User: The target is a DUF2280 domain-containing protein from Gammaproteobacteria: MAALPPVVKAFIVQALACYDTPSQVVKSVQEEFSLNITRQQVESHDPTKANGRKLAQKWVDLFTFTRAQLQKKLSTIPIANKAYRLRSLDRMAADAECRSNYAMTAQLLEQAARECGDAYVNRKKN

The starting minibinder is: SLANMSPAEREARKKELLKLLYALFPEYFPNDPEMFEKIKNDRDAAYKGILMVMAKTEDEEIQQLLFQLFMILAAEDDQ

This is the structural model for those sequences.
Amino acid sequence: MAALPPVVKAFIVQALACYDTPSQVVKSVQEEFSLNITRQQVESHDPTKANGRKLAQKWVDLFTFTRAQLQKKLSTIPIANKAYRLRSLDRMAADAECRSNYAMTAQLLEQAARECGDAYVNRKKN
Amino acid sequence: SLANMSPAEREARKKELLKLLYALFPEYFPNDPEMFEKIKNDRDAAYKGILMVMAKTEDEEIQQLLFQLFMILAAEDDQ
Repeated sequence: MAALPPVVKAFIVQALACYDTPSQVVKSVQEEFSLNITRQQVESHDPTKANGRKLAQKWVDLFTFTRAQLQKKLSTIPIANKAYRLRSLDRMAADAECRSNYAMTAQLLEQAARECGDAYVNRKKN
Repeated sequence: SLANMSPAEREARKKELLKLLYALFPEYFPNDPEMFEKIKNDRDAAYKGILMVMAKTEDEEIQQLLFQLFMILAAEDDQ
């Protein structure tokens, strides 16, 4: 497709680096630049995807920088902290079990297991 | 907007930003003719260098000026 202006590419790359979905980015580009772009055009600006393998190095670097800056800021927020999230999930699961909401209890336990990287395997005791 | 700037306007703005950044922030560009040479001779290194300085400073105005320089160079390269 036609080449996008650099300011639009930067906007797309930064939004994706901040975990916006392609659909959210399409909407944001329309709102910010009055441009109608496709989800495929947006996805081609994500260097973590196959569609983004040809993205010029400057945009890959912008993506990496933006994501690192976001992750740095998020590390100072309690809900972004893994231990804080696990502690919250533990309290929520205990409350759900107390109320006999076993479907919610199972969902919260699965979410905790995903946080620990062992959702589909038995946890090894040490 | 940088998207609407002529090549002459982009070149003038680039020179202005480089002078300003060098004058205001010698601690980031002290005795650093290498930054100017990177901008001339190795554009990918220039982009990485600009982003590295942006990551080191906490001054949002400086970050915006550096990103503007980044975008001016990107517009040049897309010509």

Expert: Every structure and binding outcome here is a computed prediction, not a measurement.

User: The first candidate makes the binder substitutions Ala55→Gly, Gln68→Glu and Ala75→Tyr. Ala55 rests against target Phe65, Gln68 has no steady contact, and Ala75 grazes target Pro6. What happens?

Expert: The combination is predicted to be helpful and becomes the reference, the design that further candidates build on. Tyr75 sits against target Pro6, Gly55 only brushes target Phe65, Gln69 and Lys72, and Glu68 stays unengaged. A ring covering proline may explain the gain, but no substitution is isolated.

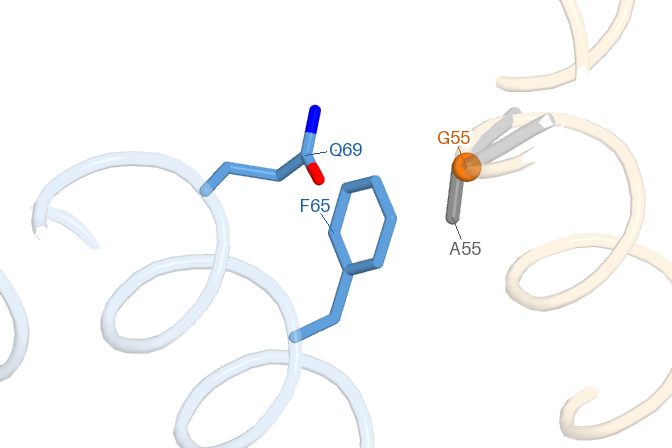
Ala55→Gly beside target Phe65 and Gln69, with the old side chain gray, the new orange and target residues blue. Dashes in these pictures mark polar contacts in a single prediction; the text goes by what most predictions agree on, which may be fewer bonds.

User: What about Ala3→Glu, at a loop position with no lasting target contact?

Expert: It is predicted to be harmless, leaving the reference unchanged. Glu3 just reaches target Val7, probably too lightly to matter.

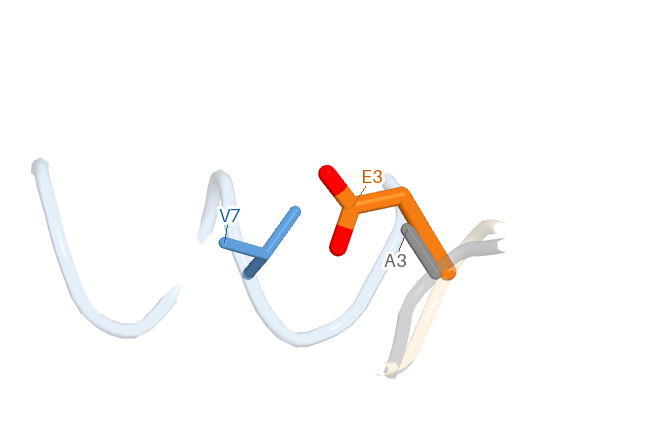
Ala3→Glu near target Val7.

User: Asp44, in binder helix 3, grazes target Gln57. How does Asp44→Thr fare?

Expert: This is predicted to be very harmful. Thr44 makes the same faint contact, so the contacts don't explain the loss.

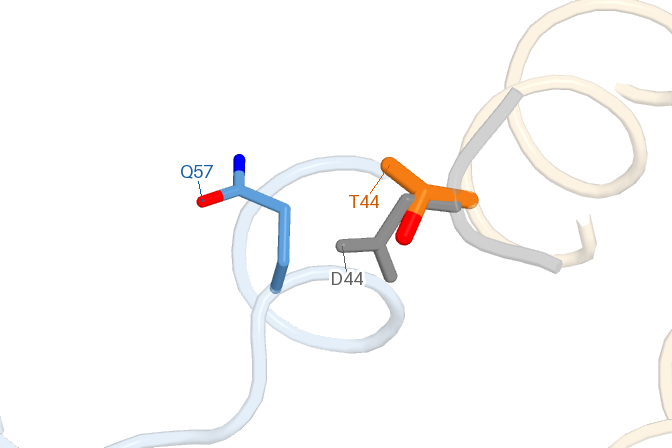
Asp44→Thr beside target Gln57.

User: And Ala74→Tyr? This helix 4 alanine nestles against target Lys58 and Trp59.

Expert: Tyrosine is predicted to be severely harmful. No reliable bound arrangement emerges, suggesting that the ring cannot fit where a methyl group does.

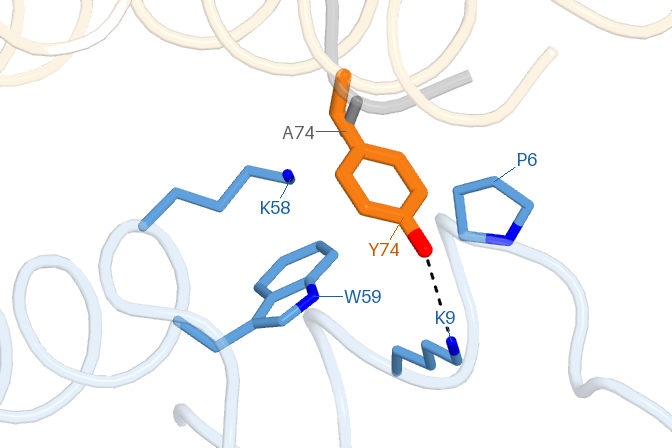
Ala74→Tyr with target Pro6, Lys9, Lys58 and Trp59.

User: Binder loop residue Glu58 brushes target Lys72. What does Glu58→Gln do?

Expert: Removing the charge is predicted to be harmless, and the reference stays. Gln58 has no steady target partner, so the original contact probably adds little.

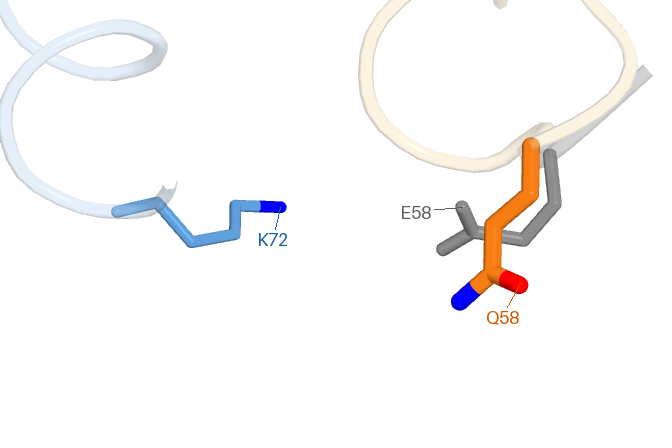
Glu58→Gln near target Lys72.

User: How about Tyr47→Phe, Ala74→Leu and Asp77→Tyr together? Tyr47 in helix 3 leans on target Lys58, Ala74 meets that lysine and target Trp59, and Asp77 in helix 4 skims the lysine.

Expert: The set is predicted to be very harmful, and the binder's placement becomes uncertain. Crowding at position 74 would fit the earlier tyrosine result, though the other substitutions may contribute.

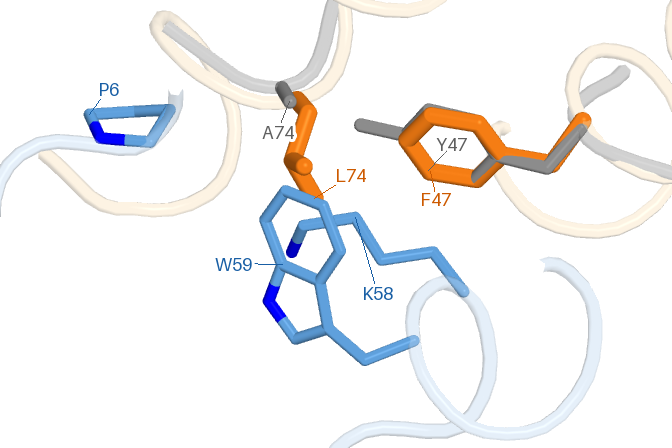
Ala74→Leu and Tyr47→Phe overlaid on the reference pose, with target Pro6, Lys58 and Trp59.

User: Phe70 in helix 4 covers target Lys58, Trp59 and Leu62. What about Phe70→Met?

Expert: It is predicted to be harmless, with no gain to carry forward. Met70 retains only target Lys58, but binder Phe67, Ala74 and Tyr75 pick up target Ala10, Pro6 and Val7, respectively, which may compensate.

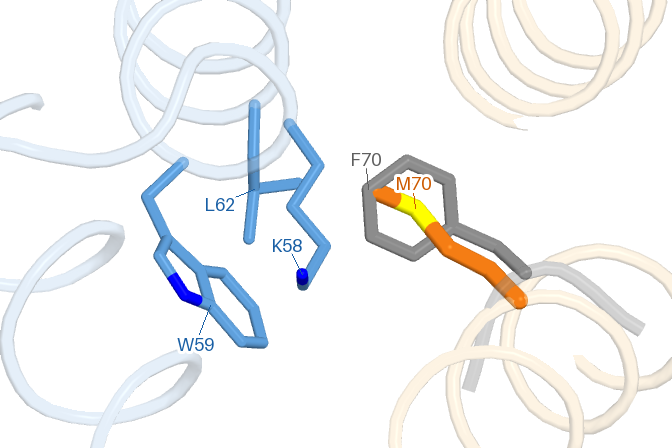
Phe70→Met with target Lys58, Trp59 and Leu62.

User: What of Glu58→Ser, back at the loop position that brushes target Lys72?

Expert: Serine, too, is predicted to be harmless, and the reference holds. The faint contact disappears, again suggesting it is dispensable.

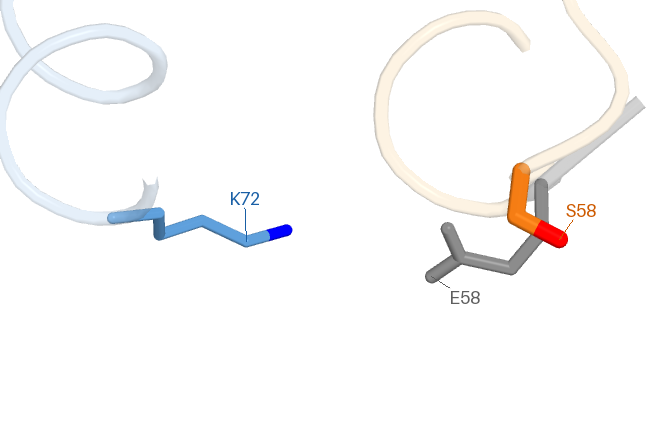
Glu58→Ser near target Lys72.

User: Consider Met54→Phe, Phe67→Tyr and Asp78→Leu. Met54 in helix 3 lies against target Phe65. In helix 4, Phe67 meets target Leu62, while Asp78 rests on target Pro6 and forms a salt bridge with target Lys9.

Expert: Together they are predicted to be severely harmful, giving no dependable complex. Extra bulk, a buried hydroxyl or the lost charge could each be responsible.

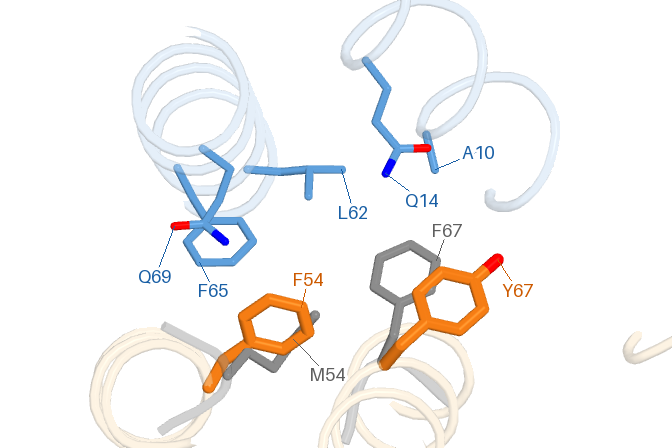
Phe67→Tyr and Met54→Phe overlaid on the reference pose, with target Ala10, Gln14, Leu62, Phe65 and Gln69.

User: And Lys48→Pro, Leu51→Phe and Asp77→Ala? In helix 3, Lys48 lies against target Asp61 in a salt bridge, and Leu51 contacts target Asp61, Leu62 and Phe65. Asp77 skims target Lys58.

Expert: This candidate is predicted to be very harmful and cannot be placed with confidence. Proline may disrupt the helix and phenylalanine may crowd the interface, but their effects aren't separated.

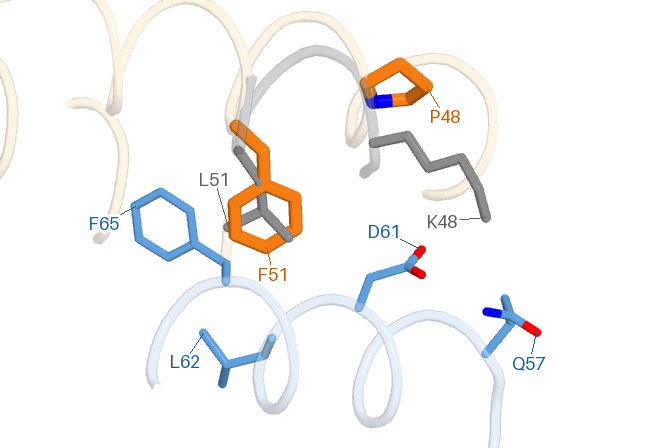
Leu51→Phe and Lys48→Pro overlaid on the reference pose, with target Gln57, Asp61, Leu62 and Phe65.

User: What does Asp78→Leu do alone, given the aspartate's contacts with target Pro6 and Lys9?

Expert: Even alone, it is predicted to be very harmful. The binder shifts, and Leu78 finds no stable partner. The aspartate's charge may help position helix 4, and its loss could suffice to explain the earlier triple containing this substitution.

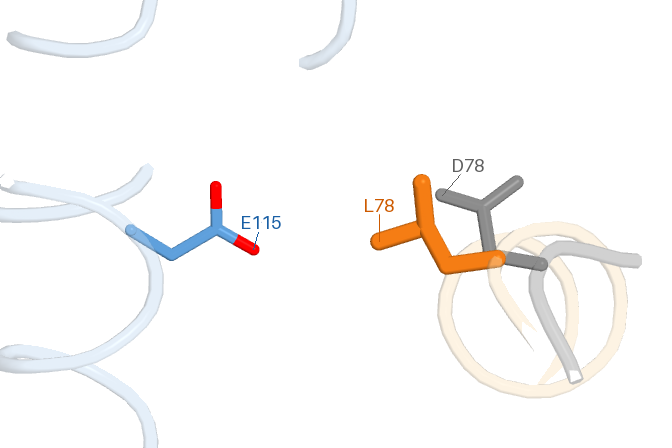
Asp78→Leu with target Glu115, the old binder overlaid on the new pose.

User: Gly55 in helix 3 lightly touches target Phe65, Gln69 and Lys72. How does Gly55→Leu fare?

Expert: Leucine is predicted to be harmful. It presses against target Phe65 and Gln69 and adds a backbone hydrogen bond to target Lys72, so more contact need not mean a better design. Perhaps its bulk compromises the surrounding fit.

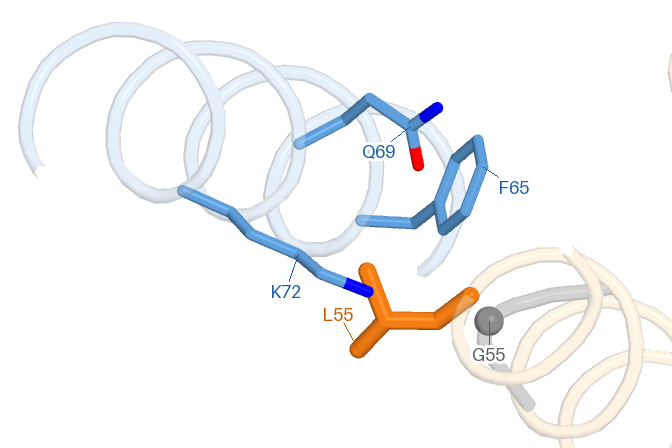
Gly55→Leu with target Phe65, Gln69 and Lys72.

User: Leu21 in helix 1 has no steady target contact. What about Leu21→Asn?

Expert: The substitution is predicted to be helpful and joins the reference. Asn21 also stays clear of the target, while binder Met71 loses its contact with target Trp59. The contacts don't explain this gain.

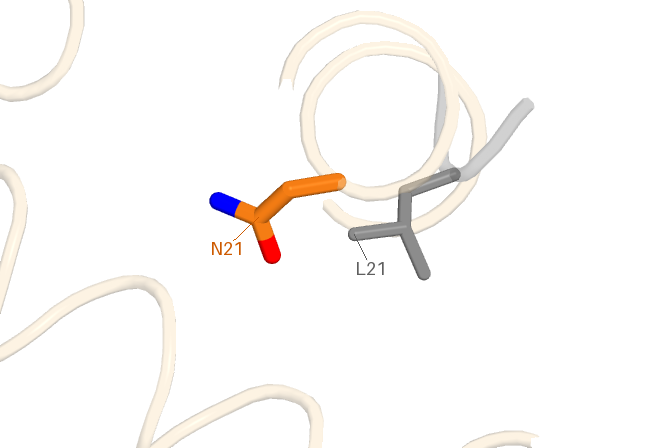
Leu21→Asn, the old binder overlaid on the new pose, with no target residue close enough to draw.

User: Lys48 still forms its salt bridge with target Asp61. What happens with Lys48→His?

Expert: Histidine is predicted to be harmless, and the reference keeps lysine. His48 only grazes target Asp61, suggesting that the bridge is not essential.

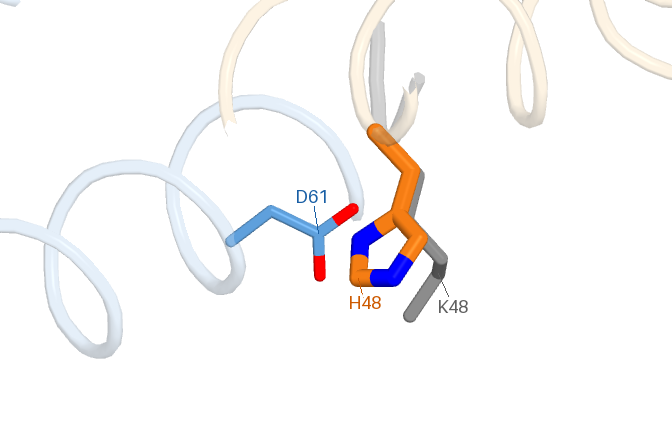
Lys48→His beside target Asp61.

User: And Phe67→Leu, where the ring rests on target Leu62?

Expert: That is predicted to be harmful. Leu67 merely brushes target Gln14 and Leu62, while target Pro6 gains contact with binder Ala74 and loses it with Asp78. Leucine probably fills this hydrophobic space less well.

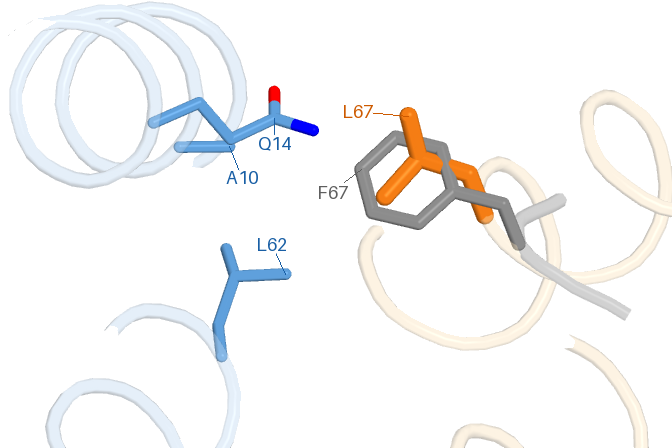
Phe67→Leu with target Ala10, Gln14 and Leu62.

User: What about Ala74→Arg, at the alanine against target Lys58 and Trp59?

Expert: Arginine is predicted to be severely harmful, with no trustworthy pose. As with tyrosine, size is the likely problem, perhaps compounded by positive charge beside the lysine.

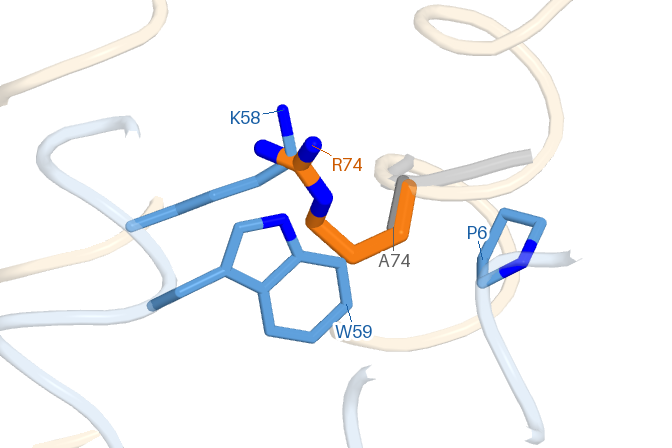
Ala74→Arg overlaid on the reference pose, with target Pro6, Lys58 and Trp59.

User: Tyr47 leans on target Lys58. How does Tyr47→Lys fare?

Expert: It is predicted to be very harmful. Lys47 still lies against target Lys58, which gains a salt bridge with binder Asp77, but binder Phe70 loses target Trp59. Replacing a ring along the lysine with another positive charge is probably unfavorable.

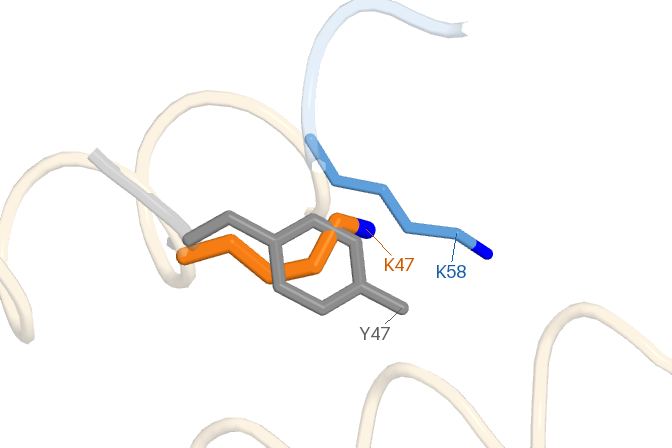
Tyr47→Lys beside target Lys58.

User: Which design is best overall?

Expert: The reference carrying Leu21→Asn, Ala55→Gly, Gln68→Glu and Ala75→Tyr is predicted to be far better than the start, with a confidently modelled interface. Its sequence is: SLANMSPAEREARKKELLKLNYALFPEYFPNDPEMFEKIKNDRDAAYKGILMVMGKTEDEEIQQLLFELFMILAYEDDQ

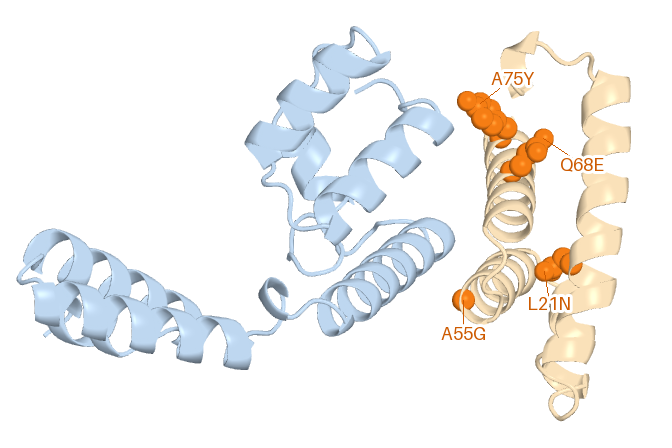
The final complex, with the target pale blue, the binder pale orange and side chains differing from the start as orange spheres.

User: What does this target want from a binder?

Expert: The predictions favor two helices presenting a largely hydrophobic face. From binder helix 3, Tyr47 lies along target Lys58, Leu51 covers target Asp61, Leu62 and Phe65, and Met54 also meets that phenylalanine. From helix 4, Phe67 and Phe70 share target Leu62, Phe70 and Ala74 meet target Lys58 and Trp59, and Met71 covers target Pro6, Val7 and Ala10.

On the binder, they favor aromatic rings at 47 and 67, small residues at 55 and 74, and aspartate at 78, although its salt bridge to target Lys9 is absent from the final model. Asp44 and Asn21 are preferred for reasons the contacts leave open. Positions 3 and 58 tolerate the changes tried, as 48 does histidine and 70 methionine. The changes to avoid are bulk at 74 or 55, lysine at 47, threonine at 44, and leucine at 67 or 78.